Designing a minibinder against Lactococcus chorismate mutase

The surface that the binder covered on Lactococcus chorismate mutase consisted of a loop and the neighbouring helices, with charged side chains surrounding a few hydrophobic ones. The binder, 89 residues long, lay against it with its first and second helices. All structures and binding effects described here were inferred by computation, not observed in experiments.

Target sequence: MNLTELRKEIDQVDQEIVRLLEERMNIVQKIGQAKQAQQITILDSSREETVLNQARQNVKNPAYQETIVNTYKDIMKNSRLYQKEAREK

Starting binder: SSEELKAMEEAAEREIVGLTSDIAFLKELLEEAKEDLAETEKKGSSAASLNLIAQLKREIEKLKRFIGAKKARRPLVIAYLAAVRKRMQ

Modelled complex:
Amino acid sequence: MNLTELRKEIDQVDQEIVRLLEERMNIVQKIGQAKQAQQITILDSSREETVLNQARQNVKNPAYQETIVNTYKDIMKNSRLYQKEAREK
Amino acid sequence: SSEELKAMEEAAEREIVGLTSDIAFLKELLEEAKEDLAETEKKGSSAASLNLIAQLKREIEKLKRFIGAKKARRPLVIAYLAAVRKRMQ
Repeated sequence: MNLTELRKEIDQVDQEIVRLLEERMNIVQKIGQAKQAQQITILDSSREETVLNQARQNVKNPAYQETIVNTYKDIMKNSRLYQKEAREK
Repeated sequence: SSEELKAMEEAAEREIVGLTSDIAFLKELLEEAKEDLAETEKKGSSAASLNLIAQLKREIEKLKRFIGAKKARRPLVIAYLAAVRKRMQ
């Protein structure tokens, strides 16, 4: 398979990743609103550990494991930043 | 067997990398929690602020425990890796 065909394949995957990230952010916003109404902090370190452990267990190719887990760390960090900015308004 | 020892070596190497990355991530989260605590303390002593302060202090203590657990695990895996490599000689 040549580079042009491989780029088309990854572009399709990237479109799904963006769609899923947006869906995730919609849920993050609803969670943030519920937490704010209940005066609960954004940070839930036990939940973040659970999510990372589950992601690590779900990766089938060990060569990708830490890369995917580190990507999840960034996803969660950016979600926390968004929620903090939303509370400041 | 030789194949079993190699698999053990590779798994231990991955775990050490993962522990190192997780410790760095948890230390960043700890700094975020400390910053959030300081910002919340600047908002005064309302009942809502005191509740959030208590929650953030609990998160800081949880993060210290998670970091401690990973720091305690890492040298055990390093020693295990060394023993596996010695048996492979």

Substitutions were always in the binder. Each variant was built on, and compared with, the best design up to that point, called the reference.

1. We began with G18D and E32D. Binder Gly18 had only grazed target Arg56 and Glu66, while Glu32 formed salt bridges with target Arg80 and Lys84. The pair was predicted to destabilize the complex and was dropped. Asp18 paired with target Arg56, but Asp32 no longer reached Lys84, and binder Asp22 lost target Lys73. Those losses may have outweighed the gain.

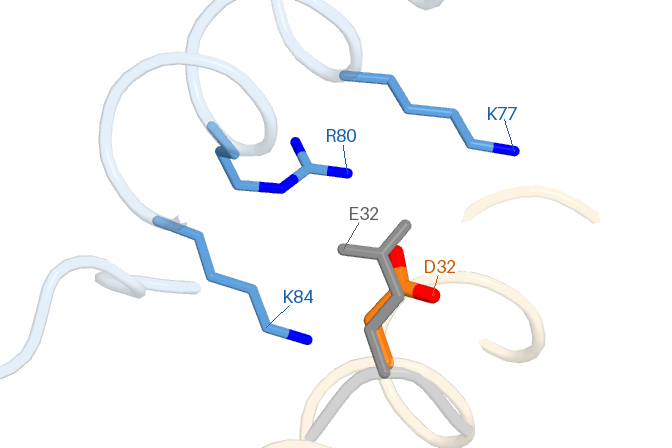
E32D near target Lys77, Arg80 and Lys84, with the old side chain gray, the new one orange and target residues blue. Here and below, any dashes link polar atoms that lie close in one sampled model; the text counts only contacts that most of the models share.

2. L56F, E59K and L63Q altered the second helix. Binder Leu56 had rested on target Thr41, and Leu63 on Ser45. Between them, Glu59 touched target Leu43 and hydrogen-bonded to Ser45, close to the like-charged Asp44. By the model, this variant was far less likely to bind. It had no reliable placement on the target, so no particular contact could be blamed.

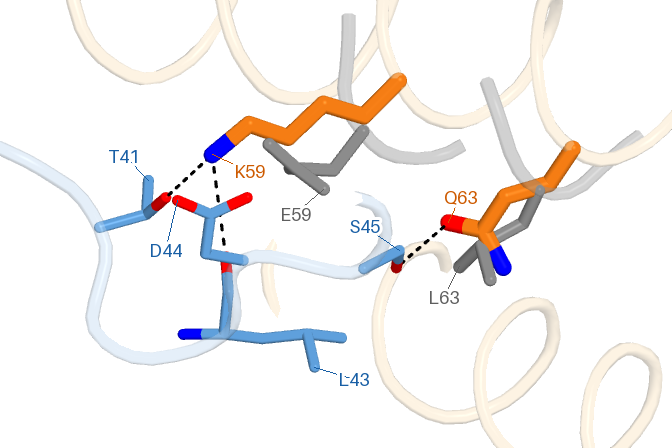
E59K and L63Q with target Thr41, Leu43, Asp44 and Ser45.

3. Next came L29A, N51S and E59V. Binder Leu29, like Glu59, had leaned on target Leu43, and Asn51 hydrogen-bonded to the backbone of target Gln39. The model predicted a destabilized complex. Ala29 and Ser51 scarcely reached their partners, and Val59 kept Leu43 but could not hydrogen-bond to Ser45. Shorter side chains probably loosened the hold on the loop.

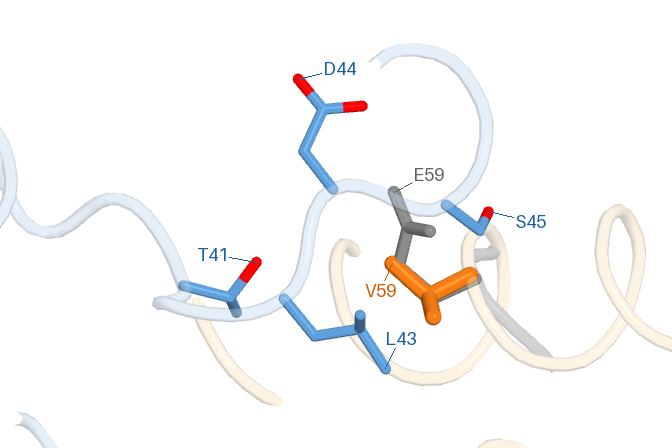
E59V beside target Leu43, Asp44 and Ser45.

4. F25K and L26M changed adjacent positions. Binder Phe25 had lain against target Leu52 and Lys73, whereas Leu26 merely brushed Glu49. A large destabilization was predicted, with no dependable binding geometry. Replacing a ring with a positive charge beside target Lys73 was a plausible cause, though it was not tested alone.

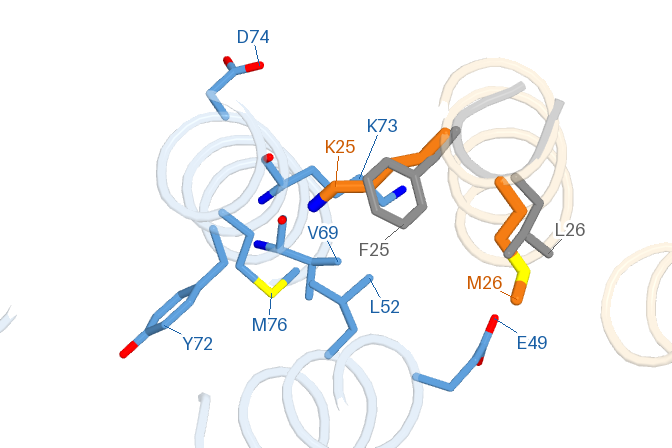
F25K and L26M, overlaid on the reference pose, near target Glu49, Leu52 and Lys73.

5. E32D returned, now with E59L. The binder's original glutamates had engaged target Arg80 and Lys84, and Leu43 and Ser45, respectively. The model judged this variant much less likely to bind and could not place it with confidence. A shorter acid and a side chain unable to hydrogen-bond may have weakened separate anchors at once.

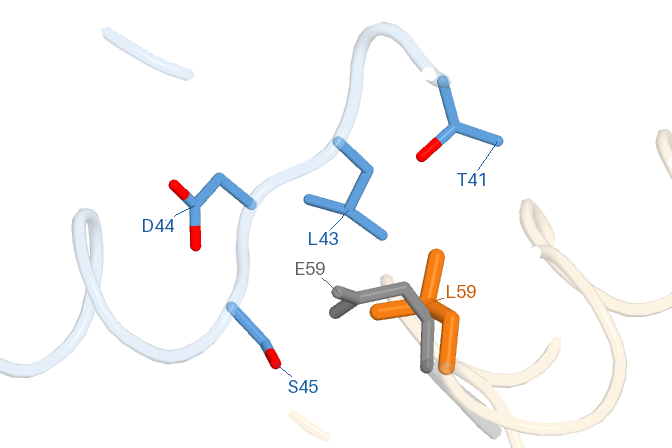
E59L alongside target Leu43, Asp44 and Ser45.

6. L26F, E59N and K70R followed. Binder Leu26 had been at the fringe of target Glu49, Lys70 formed a salt bridge with that residue, and Glu59 sat by Asp44 and Ser45. Together they were predicted to stabilize the complex, and the variant became the reference. Phe26 and Arg70 both pressed against Glu49, with the salt bridge preserved. Asn59 hydrogen-bonded to Ser45 and to the backbone of target Leu43. A neutral amide likely suited this spot by offering hydrogen bonds without repelling Asp44, although the credit was shared.

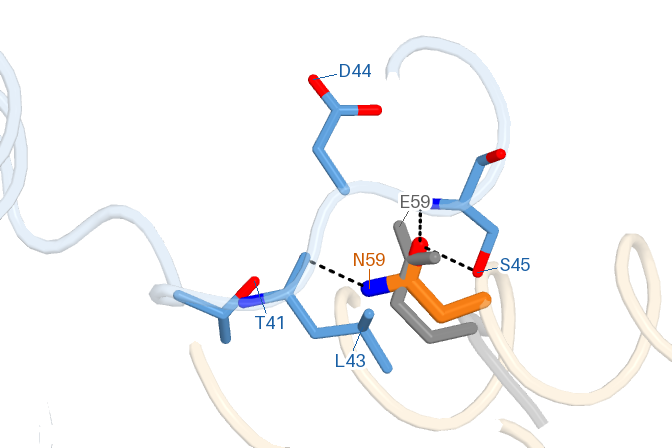
E59N with target Thr41, Leu43, Asp44 and Ser45.

7. This variant combined F25Y, L56D and R70K. Binder Phe25 had contacted target Leu52 and Lys73, Leu56 touched Thr41, and Arg70 paired with Glu49. By the model, binding was about as likely as before, so the reference stayed. Tyr25 kept the ring's contacts and added hydrogen bonds to target Glu48 and Arg80, but Asp56 hardly met Thr41 and Lys70 had no lasting partner. Gains and losses may have cancelled.

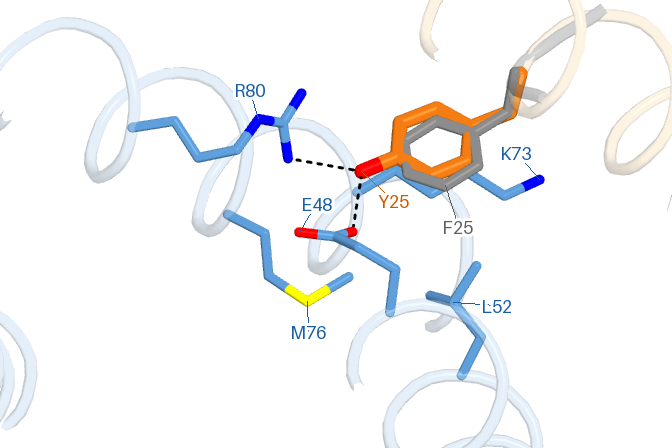
F25Y among target Glu48, Leu52, Lys73 and Arg80.

8. F25M, A33I and R70P replaced the binder's ring on target Leu52 and Lys73, an alanine just within reach of Leu43, and the arginine on Glu49. The complex was predicted to be strongly destabilized, and no trustworthy pose emerged. Proline tends to disrupt helices and methionine lacks a flat aromatic face, so either could have contributed.

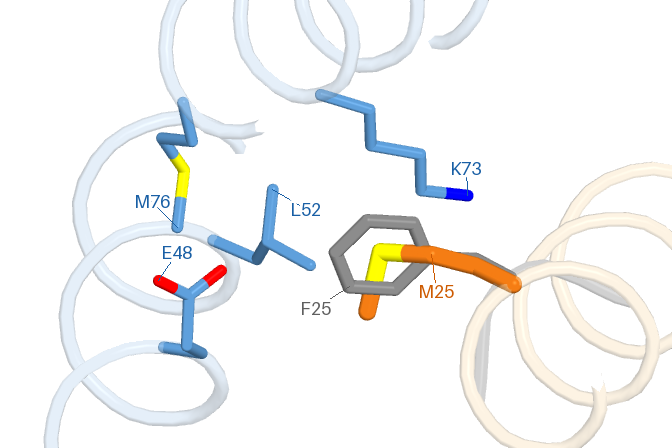
F25M near target Glu48, Leu52, Lys73 and Met76.

9. R14N, S21K and F26L all lay in the first helix. Binder Arg14 had rested on target Pro62, Ser21 hydrogen-bonded to Asn70 and Lys73, and Phe26 covered Glu49. Binding became far less likely, by the model. Asn14 and Leu26 made no persistent contact, while Lys21 lay against target Glu66 and gave up Asn70. Binder Glu28 also lost its salt bridge to target Lys77, suggesting a disturbance along the helix.

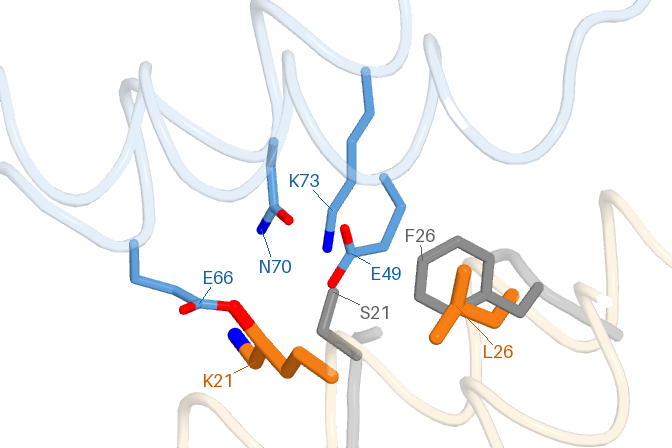
S21K and F26L with target Glu49, Glu66, Asn70 and Lys73.

10. L56D was then joined by K57E and K62Y. Binder Leu56 had touched target Thr41, Lys57 had no regular target partner, and Lys62 hydrogen-bonded to target Ser46. The model predicted a more stable complex, and all three were carried forward. Tyr62 laid its ring on Ser46, Asp56 only skimmed Thr41, and Glu57 stayed clear of the target. The ring's packing may have helped, but the contacts did not fully explain the gain.

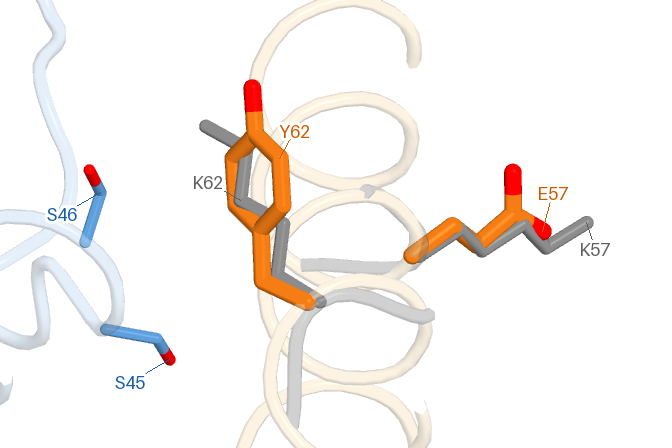
K62Y and K57E, shown with target Ser45 and Ser46.

11. F25L and E32R exchanged the binder's ring on target Leu52 and Lys73 and its acid between Arg80 and Lys84. This variant was far less likely to bind, by the model, and its position on the target was uncertain. Arginine would face positive charges there, and leucine might cover the ring's site poorly.

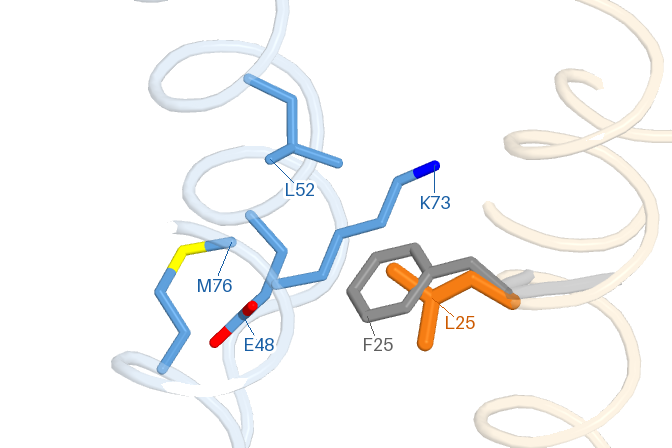
F25L, overlaid on the reference pose, near target Glu48, Leu52 and Lys73.

12. F25Y and R70K were now combined with A48K. Binder Phe25 had sat on target Leu52 and Lys73, Arg70 on Glu49, and Ala48 at the edge of Gln39. The combination was predicted to destabilize the complex. Tyr25 again bonded to target Glu48 and Arg80, and Lys48 reached Gln39. However, Lys70 left Glu49 and lay near the like-charged target Arg56, while binder Phe66 lost target Ser45 and Ser46. These changes probably cost more than the others gained.

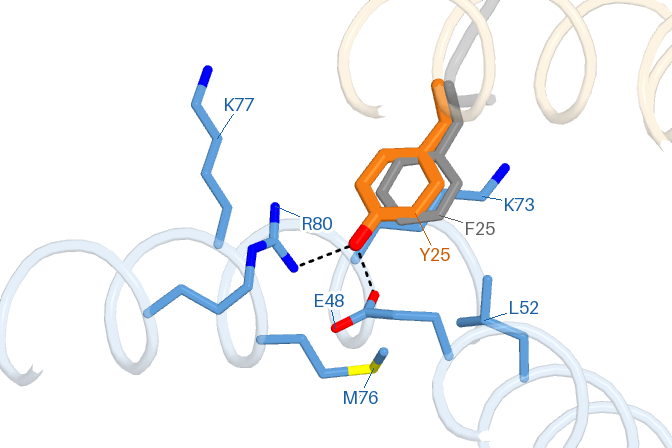
F25Y with target Glu48, Leu52, Lys73 and Arg80.

13. G18Y and S21W put large rings at small positions. Binder Gly18 had lain just short of target Arg56 and Glu66, and in this reference Ser21 only lightly touched Asn70 and Lys73. A marked destabilization was predicted. Yet Tyr18 engaged target Arg56 and Gln65, and Trp21 engaged Glu66 and Asn70. The new contacts did not explain the result, though the bulk may have hindered the helix from seating.

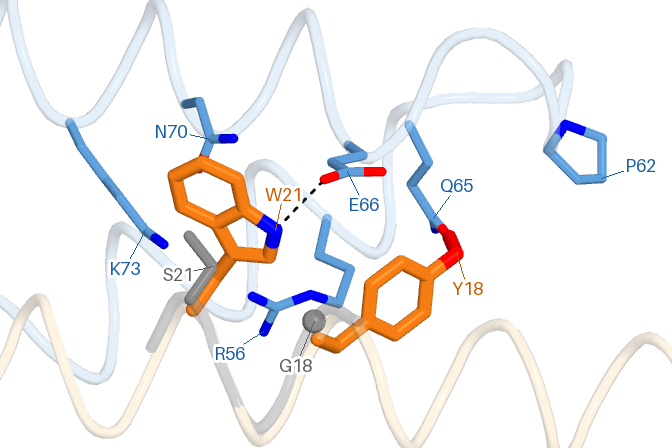
S21W and G18Y near target Arg56, Gln65, Glu66 and Asn70.

14. L52E and F66L came next. Binder Leu52 had loosely bordered target Gln39, Ile40 and Thr41, while Phe66 spanned Ser45, Ser46 and Glu49. By the model, the variant was less likely to bind. Glu52 settled on Thr41, but Leu66 retained only Glu49. Binder Tyr62 picked up target Ser45 and Glu49, apparently without making up for the missing ring.

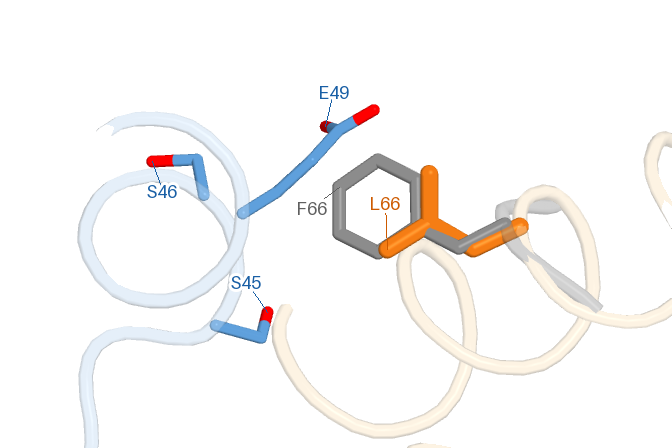
F66L opposite target Ser45, Ser46 and Glu49.

15. E32F and D36E changed binder acids that had formed salt bridges with target Lys84 and, for Glu32, also Arg80. Predicted stability was essentially unchanged, and neither was kept. Phe32 lay against target Leu43 and Lys84, Glu36 maintained its salt bridge, and binder Glu39 gained one to Lys84. Packing and neighbouring acids seemed to compensate for the lost charge.

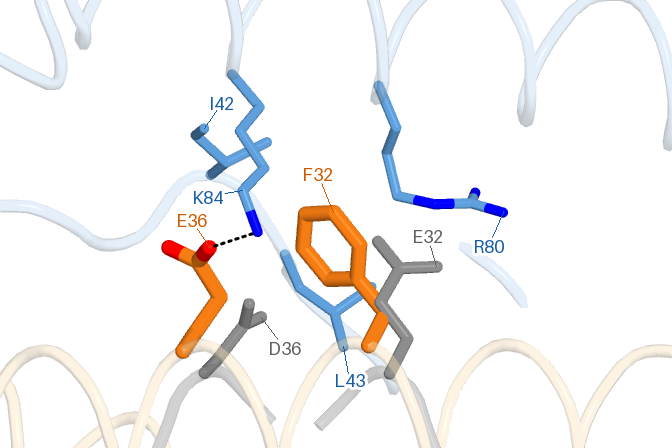
E32F and D36E with target Leu43, Arg80 and Lys84.

16. F25Y was paired with L63D, leaving Arg70 in place. Binder Phe25 had contacted target Leu52 and Lys73, and Leu63 had rested on Ser45. The pair was predicted to stabilize the complex and entered the reference. Tyr25 bonded to target Glu48 and Arg80, and Asp63 hydrogen-bonded to Ser45, where binder Asn59 gave up some of its bonding. Earlier tyrosine variants had also carried R70K, which may have masked a benefit, but Asp63 could equally have mattered here.

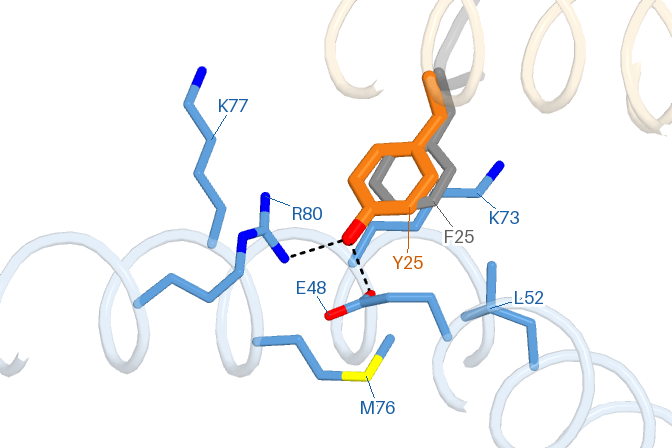
F25Y beside target Glu48, Leu52, Lys73 and Arg80.

17. In Y25V and Q55L, polar groups gave way to hydrocarbon. Binder Tyr25 had engaged target Glu48, Leu52, Lys73 and Arg80, while Gln55 hydrogen-bonded to the backbone of target Gln39 and to Thr41. The model made binding far less likely and found no convincing arrangement. Neither new side chain could supply those hydrogen bonds, a likely reason for the drop.

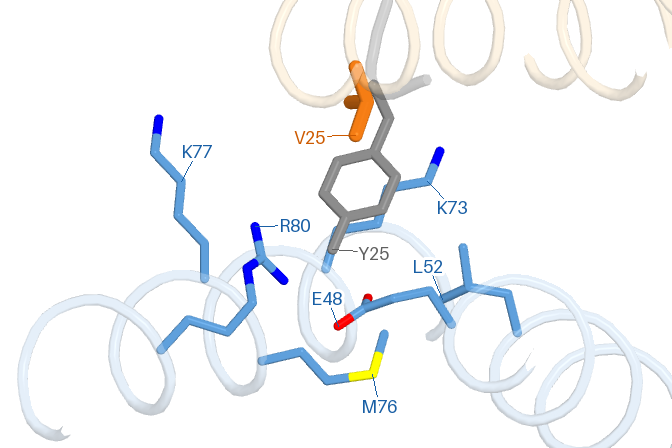
Y25V, overlaid on the reference pose, near target Glu48, Leu52, Lys73 and Arg80.

18. L52Y and Q55V both faced the target loop, where binder Leu52 had touched Gln39 and Gln55 had bonded to Gln39 and Thr41. Severe destabilization was predicted, without a reliable pose. Losing the glutamine's amide was a feature shared with variant 17, although the bulk of Tyr52 could also have interfered.

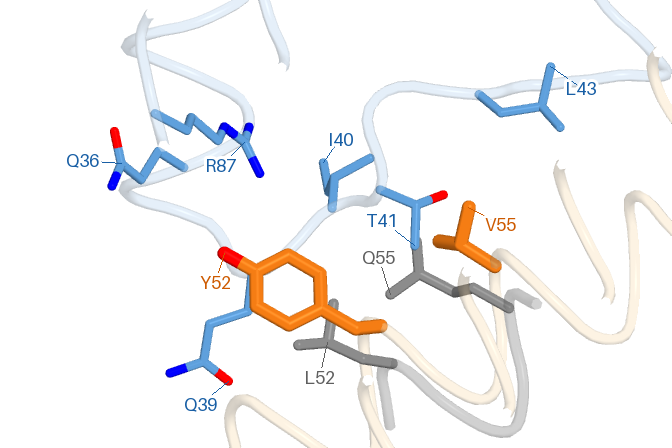
Q55V and L52Y, overlaid on the reference pose, near target Gln39, Ile40 and Thr41.

The best design was variant 16, carrying F25Y, L26F, L56D, K57E, E59N, K62Y, L63D and K70R. By the model, it was far more likely to bind than the starting design, and its interface was predicted with confidence.

Final binder: SSEELKAMEEAAEREIVGLTSDIAYFKELLEEAKEDLAETEKKGSSAASLNLIAQDERNIEYDKRFIGARKARRPLVIAYLAAVRKRMQ

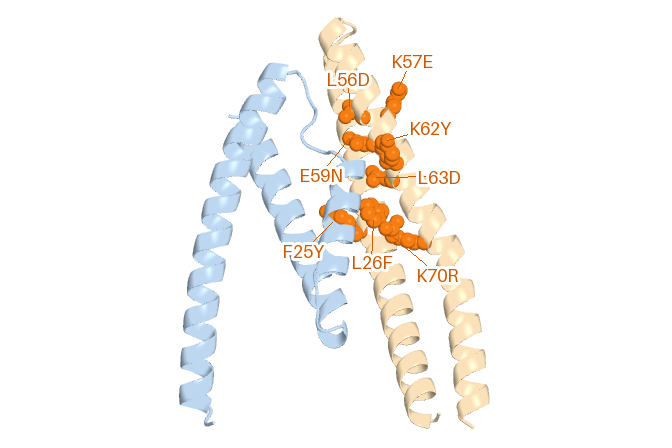
The final complex, with the target pale blue, the binder pale orange and side chains that differ from the start as orange spheres.

So what did this target want? Since substitutions always came in groups, each preference was an inference. On the binder's first helix, the predictions favored an aromatic ring at position 25 against target Leu52 and Lys73, with tyrosine also reaching Glu48 and Arg80. They favored phenylalanine at 26 over target Glu49, and acids at 22, 28, 32 and 36 facing the target's arginines and lysines, although phenylalanine at 32 was tolerated alongside D36E.

On the second helix, the predictions favored amides at binder positions 51, 55 and 59 to bond with the target backbone from Gln39 to Ser45. They also favored aspartate at 63 for target Ser45, rings at 62 and 66 over Ser46, and arginine at 70 for Glu49.

The changes to avoid, by the model, were non-aromatic residues at binder position 25, hydrocarbon side chains at 55 or 59, aspartate or arginine at 32, and bulky rings at 18 and 21 together.